# An antibody Fv against a bacterial S4 domain protein

A glutamate stands out at this site, carrying its negative charge on a loop between a glycine and a valine. The target is a bacterial RNA-binding S4 domain-containing protein, and the binder is an antibody Fv. Every structure and binding outcome here is computed, not measured.

Target: MTDFTRDSTNDVHHAGVQAEREKAVTAREVVLEKQPVELYKVLKFEAMVHSGGMAKHVIEAGEVLVNGEVETRKRRKMVAGDSIAFNGECIRLVAKAD

Starting Fv: VH: EVQLVQSGAEVKEPGSSVKVSCKASGGTFRKFVISWVRQAPGQGLEWMGVIVLKVGTTNYAQKFQGRVTITADESTTTVYMELSSLRSDDTALYYCARRPIRDEDSDHEPSGFDPWGQGTLVTVSS VL: AIRMTQSPSSLSASVGDRVTITCRASQSVFNLLNWYQQKPGKAPKVLIYGASSLQSGVPSRFSGSGSGTDFTLTISRLQPEDFATYYCQQLMQPPYSFGGGTKVEIK

Computed backbone of the complex, before any changes:
Amino acid sequence: MTDFTRDSTNDVHHAGVQAEREKAVTAREVVLEKQPVELYKVLKFEAMVHSGGMAKHVIEAGEVLVNGEVETRKRRKMVAGDSIAFNGECIRLVAKAD
Amino acid sequence: EVQLVQSGAEVKEPGSSVKVSCKASGGTFRKFVISWVRQAPGQGLEWMGVIVLKVGTTNYAQKFQGRVTITADESTTTVYMELSSLRSDDTALYYCARRPIRDEDSDHEPSGFDPWGQGTLVTVSS
Amino acid sequence: AIRMTQSPSSLSASVGDRVTITCRASQSVFNLLNWYQQKPGKAPKVLIYGASSLQSGVPSRFSGSGSGTDFTLTISRLQPEDFATYYCQQLMQPPYSFGGGTKVEIK
């Protein structure tokens, strides 16, 4: 890749001490206790935003990806198997095991 | 059928700027997400940035932050990419590429960048 | 940013061969990975989206598999028109980085 978009090494960096800085990407699974659930509520419940109003705003602004695509429907019904990416976080929704 | 037609090749001096156009035809312009991707001679593909046309929101690769500006004109269904402070390693073939947006209409094509423009060669001399 | 590593960088194969190309992400991208084909002098075109979903109009000899960090593009019966360079791309978050490419040459 290019020198800026590189992340060409082991990408675990300590804050403030590296010559290069990169945004940490966190990826985690979230168990849905019930489905479907609306997209903006997932952002709120998972603390990816500070409020439901902020969730609706960032979705409408095109800052949220669902399954790798820009999603602007704030009330999109989310189910197990869906992935959400926003602001350096990505979550995969999984069904409750029971 | 959606098509993307780009402006012609350009030869530029170091330190100058280039503005490449990408005119869309077919489909519904506001439903597009347009990315810019470049390819230096003999090299791979490098993602530069994106505009979400429904709302005008942009996102740029950090390498290009401060040098790239992506804009759109809905009345001419044209997207522009401007790259400033050019240097010799900016010599590349510049592509625009489309993806549909997911919105309330739910009328959208399958995922993936399709179509791509034909590419615009930008040569930065010396 | 997420680094995408493709292997091999090039290969030669005969018509009818099964060809396998791999792509590795520096961190999990779940299934948010596309495959593209690029022929000399042409723009890339999408083959596979979502790691394993075949794009409309793409021949069924192309398939994708994998999730997380390790992904594979397979051409089950290589055809003369498959001479091209293939790229993976992650779509988890910007910058939506590409792999370095795999050039497939037909013997």

Numbering runs sequentially along each chain. Binder residues carry VH or VL, and unprefixed residues belong to the target.

That glutamate is E69, which starts out salt-bridged to VH R99 and VH R102. Its neighbor V70 meets VH V33, VH V52 and VH I101, while VL F30 lies across the strand residues A27, C90, I91 and R92. Each step modifies the current lead, initially this starting Fv.

## The E69 loop and the neighboring strands

Step 1 grafts VH R99D, VH E104D, VH S106R and VL Q93F onto the current lead and loosens its predicted grip. No reliable pose emerges, but turning a salt-bridge partner of E69 into an acid plausibly trades attraction for repulsion.

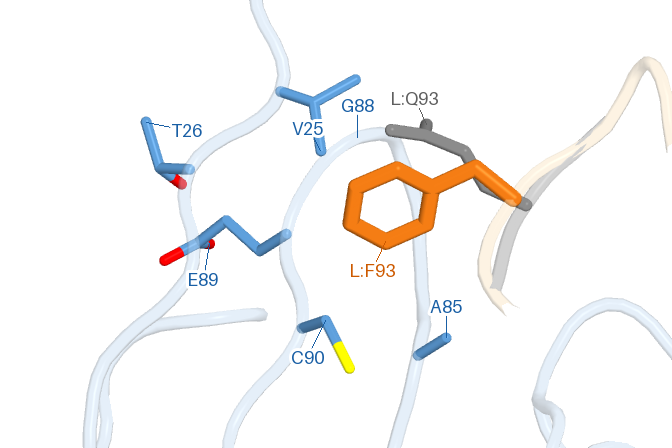
VL Q93F is laid onto the earlier pose near V25 and C90, with the old side chain gray, the new one orange and target residues blue. Each close-up shows one of several predicted models, with close polar atoms joined by dashes; the text goes by what most predictions agree on, which may be fewer bonds.

Step 2 combines VH D103M, VH S111T, VL N31R and VL P95A, which I'd call a predicted loser. VH S111 had hydrogen-bonded to E69, and the arginine at VL 31 would sit near R92. Like charges may repel there, though the variant's placement is uncertain.

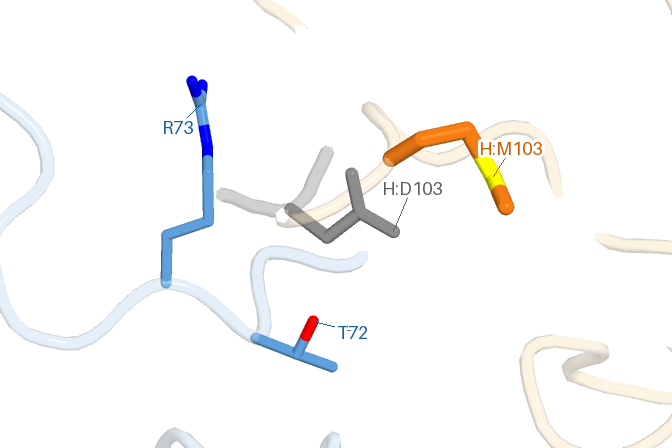
VH D103M is shown with T72 and R73.

Introduced in step 3, VH R99N, VL F30D, VL N31H and VL M92I produce a loss in modelled binding. The pose is unresolved, but I suspect both the missing charge opposite E69 and the carboxylate replacing a well-packed aromatic ring.

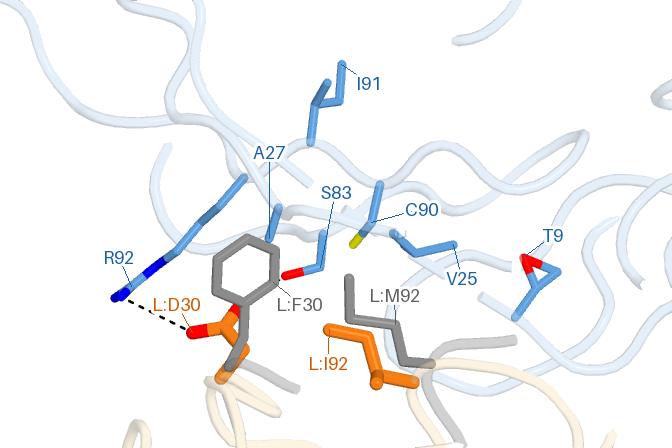
VL F30D and VL M92I are shown with A27, C90, I91 and R92.

## CDR-L3 and the patch around V25

If VL Q93T is introduced alone, as in step 4, the computed verdict is a large improvement, and this becomes the current lead. Glutamine lay against V25; threonine touches C90 as well. The pose shifts, bringing VL I2 onto V25 and adding hydrogen bonds from VL Q27 to the V25 backbone and from VH H108 to E69. In exchange, VH S111 loses its bond to E69, VH R99 its packing there, and VH I101 its contact with T72. I infer that a short, branched, partly polar side chain lets VL seat better.

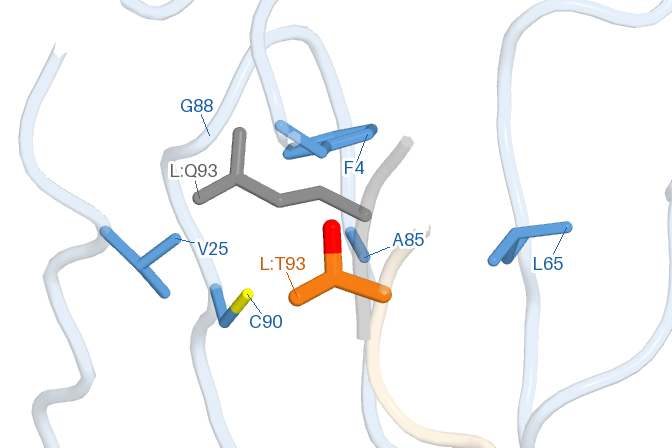
VL Q93T is shown with V25, L65, A85 and C90.

Grafting on VH I101L, VH S111N, VL L91T and VL Y96L in step 5 improves the predicted grip, and all are carried forward. VH L101 keeps V70 and reaches T72, while the new residues at VH 111 and VL 91 remain marginal. Position VL 96 releases L65, which VL P94 picks up; VH R102 loses its backbone bonds to T72, and VH Q62 leaves E22. Leucine may fit the loop better, but no replacement is isolated.

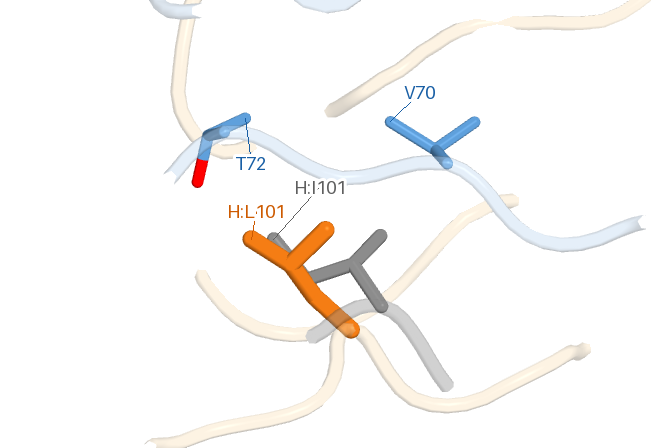
VH I101L is shown with V70 and T72.

## CDR-H3 and the light-chain loops

Step 6 brings VH D103T, VH D107E, VL F30L and VL P94I, which I'd call a heavy loser in the prediction. In the current lead, VH D107 pairs with R73, VL F30 covers the strands and VL P94 touches L65. Lacking a trustworthy pose, I can only suggest that leucine covers less than the ring did.

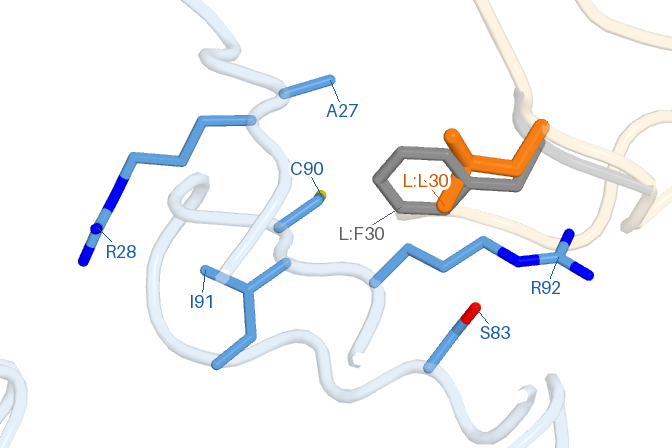
VL F30L is overlaid on the earlier pose beside A27, S83, C90, I91 and R92.

In step 7, VH D103L, VH D107G, VL S28Q and VL P95A produce a large loss in computed binding, with no settled pose. Glycine cannot keep the salt bridge to R73, though the other positions, which only grazed the target, could matter for loop shape.

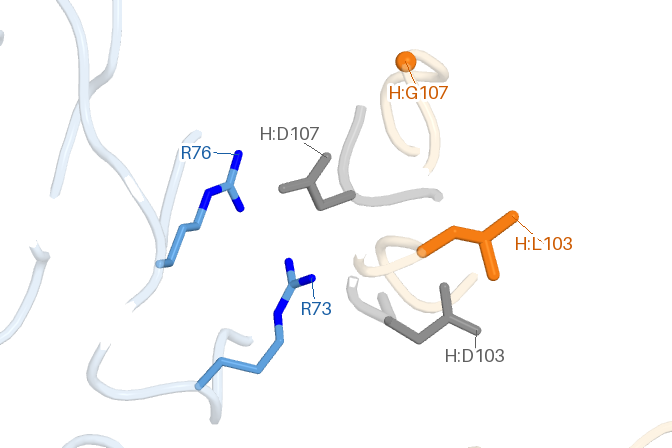
VH D103L and VH D107G are laid onto the earlier pose near R73 and R76.

With VH K54I, VH R99W, VL N31D and VL L32N in step 8, the predicted verdict is severe impairment. The old residues engaged T72, E69, R92 and N67, respectively. The new geometry is unclear, but isoleucine cannot supply lysine's hydrogen bond, nor tryptophan arginine's charge.

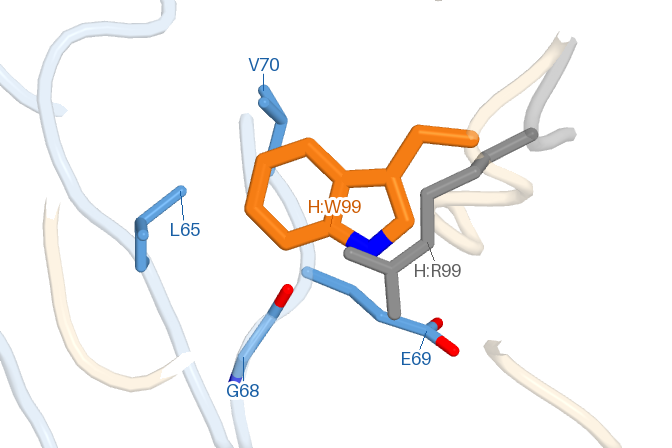
VH R99W is placed on the earlier pose beside G68, E69 and V70.

Step 9 grafts on VH L101P, VL L32A, VL T91R and VL T93S, greatly loosening the modelled grip. The Fv finds no dependable placement. Proline may distort CDR-H3 over V70, arginine may crowd L65 and G68, and the smaller residues offer less to N67, V25 and C90.

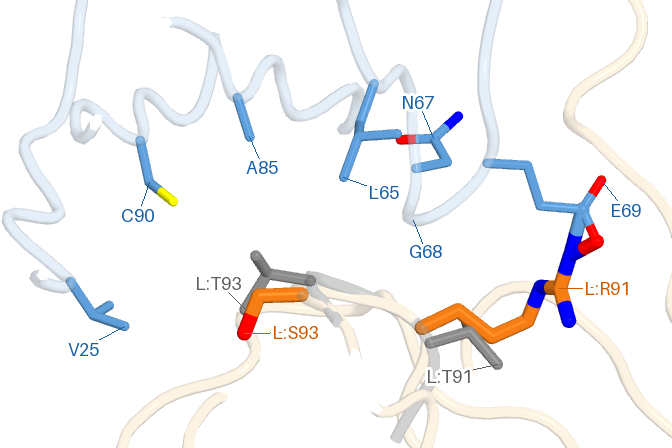
VL T93S and VL T91R are shown with V25, L65, G68 and C90.

Step 10 is VH R99L alone, and I'd call it a big predicted loser. Arginine lay against E69, formed a salt bridge with it and hydrogen-bonded to the G68 backbone; leucine holds no lasting contact. VL M92 also leaves A27. VH P100 now touches E69 and VH R102 regains its backbone bonds to T72, yet these apparently cannot substitute for the guanidinium group.

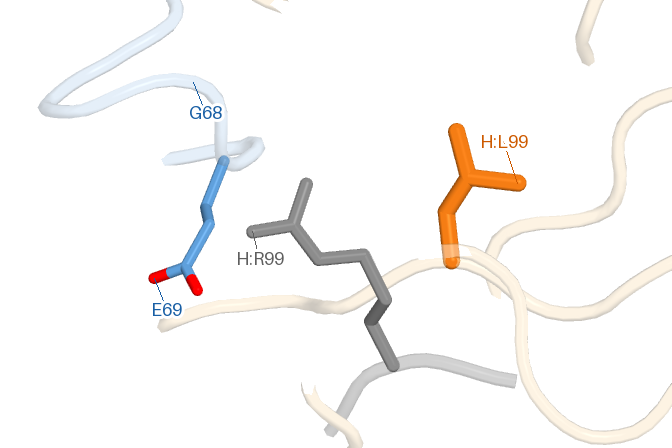
VH R99L is shown with G68 and E69.

Introduced together in step 11, VH L101K and VL T93V produce a large loss in expected binding, leaving the pose undefined. Lysine would put a charge against nonpolar V70, while valine keeps threonine's shape beside V25 and C90 but drops its hydroxyl. Either could be responsible.

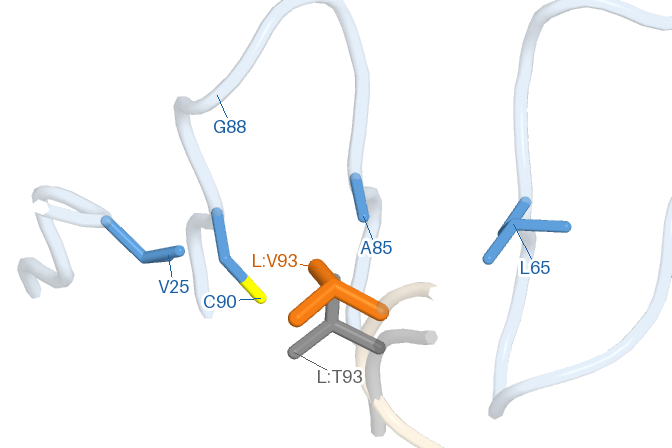
VL T93V is shown with V25, A85 and C90.

If VH V33A, VL L32S, VL M92L and VL T93I go in, as in step 12, the computed verdict is strong impairment. No convincing complex results, perhaps because packing on V70 and N67 is trimmed just as the surface facing V25, A27 and C90 is reshaped.

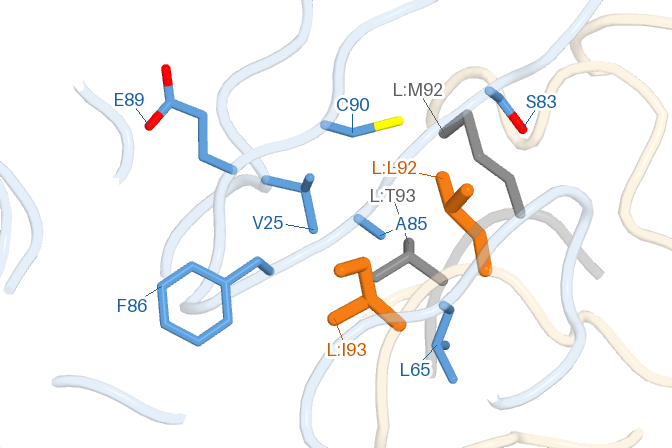
VL T93I and VL M92L are shown with V25, A85 and C90.

Grafting on VH R102E, VH N111Y, VL N31E and VL L32N in step 13 sharply weakens the predicted grip. The arrangement is uncertain, but reversing a charge paired with E69 is an obvious suspect. The side chains contacting R92 and N67 change too.

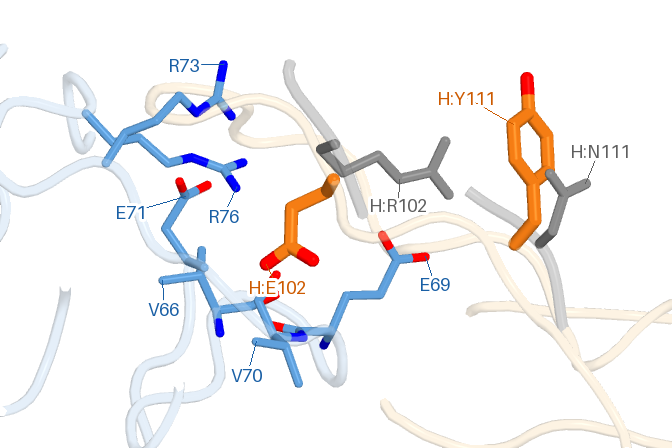
VH R102E and VH N111Y are overlaid on the earlier pose near E69, E71 and R73.

## CDR-H2 and CDR-L1

Step 14 combines VH K54R, VH V55F, VH L101M and VL N31K, which I'd call a major loser as modelled. There is no firm pose to read. Phenylalanine may be too bulky where valine met A61, and the new lysine would face positive R92 where asparagine made a hydrogen bond.

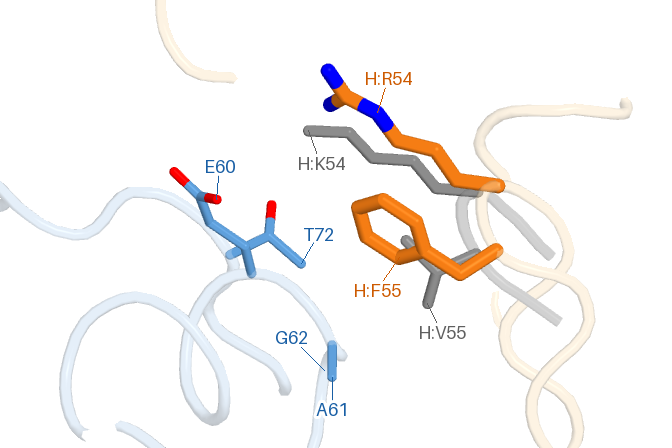
VH V55F and VH K54R are laid onto the earlier pose near E60, A61 and T72.

In step 15, VH V50Y and VL Q27G produce a gain in predicted binding, and both enter the current lead. Tyrosine reaches V70, which valine did not. Glycine gives up glutamine's contacts with V25 and VL M92 leaves A27, but VL A1 gains a backbone hydrogen bond to K23. Fuller packing around V70 or a freer VL amino terminus could explain the gain.

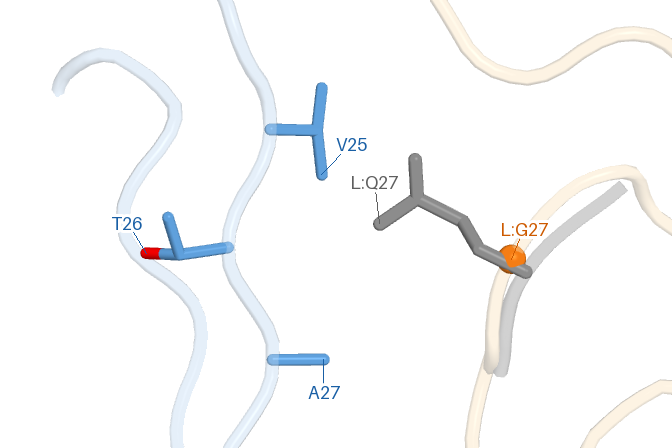
VL Q27G is shown with V25, T26 and A27.

With VH V55I and VH R102N in step 16, the modelled verdict is impairment. Isoleucine still rests on A61. VH N102 makes backbone hydrogen bonds with V70 and T72 but lacks arginine's packing and salt bridge at E69, which I suspect is the main cost. VH K54 also releases T72, and VL P94 leaves L65.

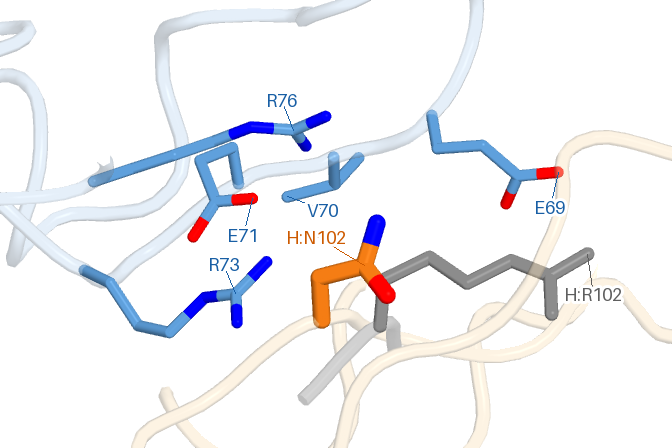
VH R102N is shown with E69, V70 and E71.

Step 17 grafts VH Y50Q, VH V52N, VH K54P and VH E104L onto the current lead and greatly loosens its computed grip. VH Y50 and VH V52 had rested on V70, VH K54 hydrogen-bonded to T72, and VH E104 only brushed R73. No clear pose survives, but amides probably suit nonpolar V70 poorly, and proline cannot donate lysine's hydrogen bond.

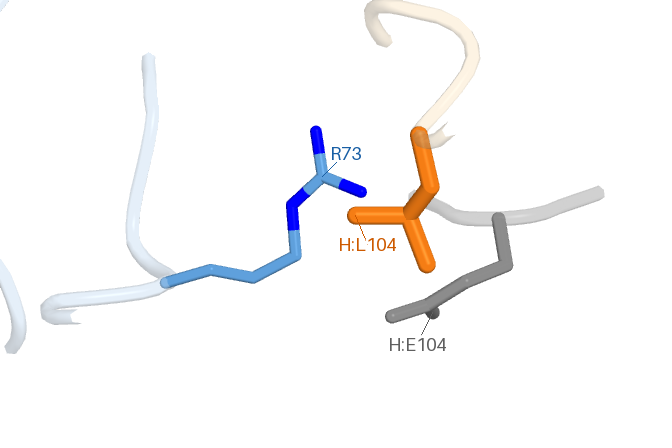
VH E104L is laid onto the earlier pose beside R73.

Step 18 is VL L32F alone, which I'd call a predicted loser by a wide margin. Leucine touched N67; phenylalanine touches G68 and S83 as well, so the contacts do not explain the loss. The larger ring may simply crowd this spot.

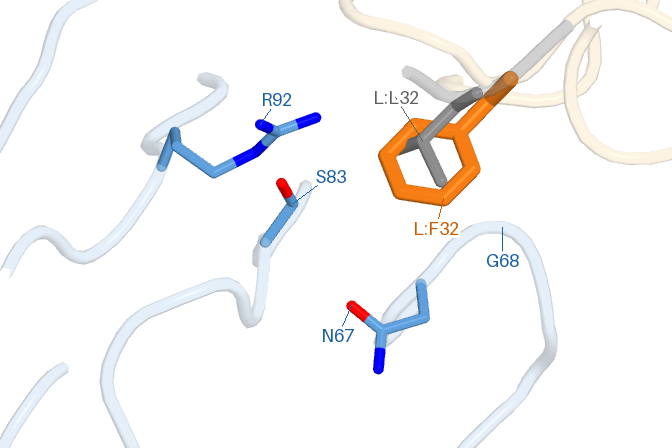
VL L32F is shown with N67, G68, S83 and R92.

## The interface as a whole

The best design is the one from step 15, predicted to bind far better than the start. It carries VH V50Y, VH I101L, VH S111N, VL Q27G, VL L91T, VL Q93T and VL Y96L.

Final Fv: VH: EVQLVQSGAEVKEPGSSVKVSCKASGGTFRKFVISWVRQAPGQGLEWMGYIVLKVGTTNYAQKFQGRVTITADESTTTVYMELSSLRSDDTALYYCARRPLRDEDSDHEPNGFDPWGQGTLVTVSS VL: AIRMTQSPSSLSASVGDRVTITCRASGSVFNLLNWYQQKPGKAPKVLIYGASSLQSGVPSRFSGSGSGTDFTLTISRLQPEDFATYYCQQTMTPPLSFGGGTKVEIK

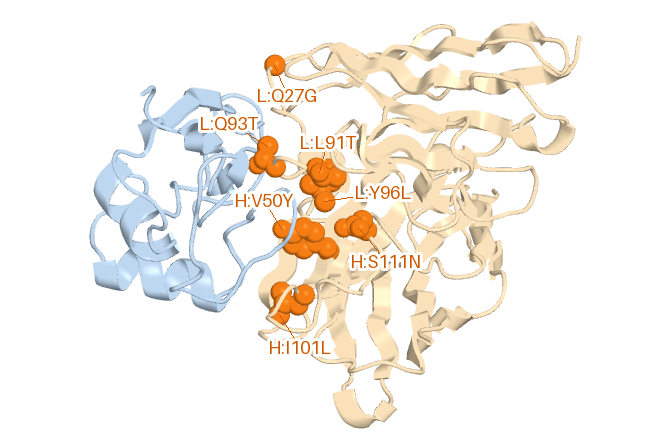
The whole final complex is shown with the target pale blue, the binder pale orange and the side chains that differ from the start as orange spheres.

On the VH side, the predictions favor arginines at VH 99 and VH 102 opposite E69, with the clearest evidence at VH 99. They favor surrounding V70 with the hydrophobic surfaces of VH V33, VH Y50, VH V52 and VH L101, while VH K54 hydrogen-bonds to T72.

On the VL side, they favor threonine at VL 93 against V25 and C90, the only gain traced to a single replacement. The best model also keeps an aromatic ring at VL 30 across the strands, a neutral hydrogen-bonding residue at VL 31 beside R92, and leucine at VL 32 on N67.

The predictions argue most directly against removing the charge at VH 99 or putting a bulky ring at VL 32. More tentatively, since those replacements come in groups, they argue against acids facing E69, basic residues facing R92, and amides or charges pressed onto V70.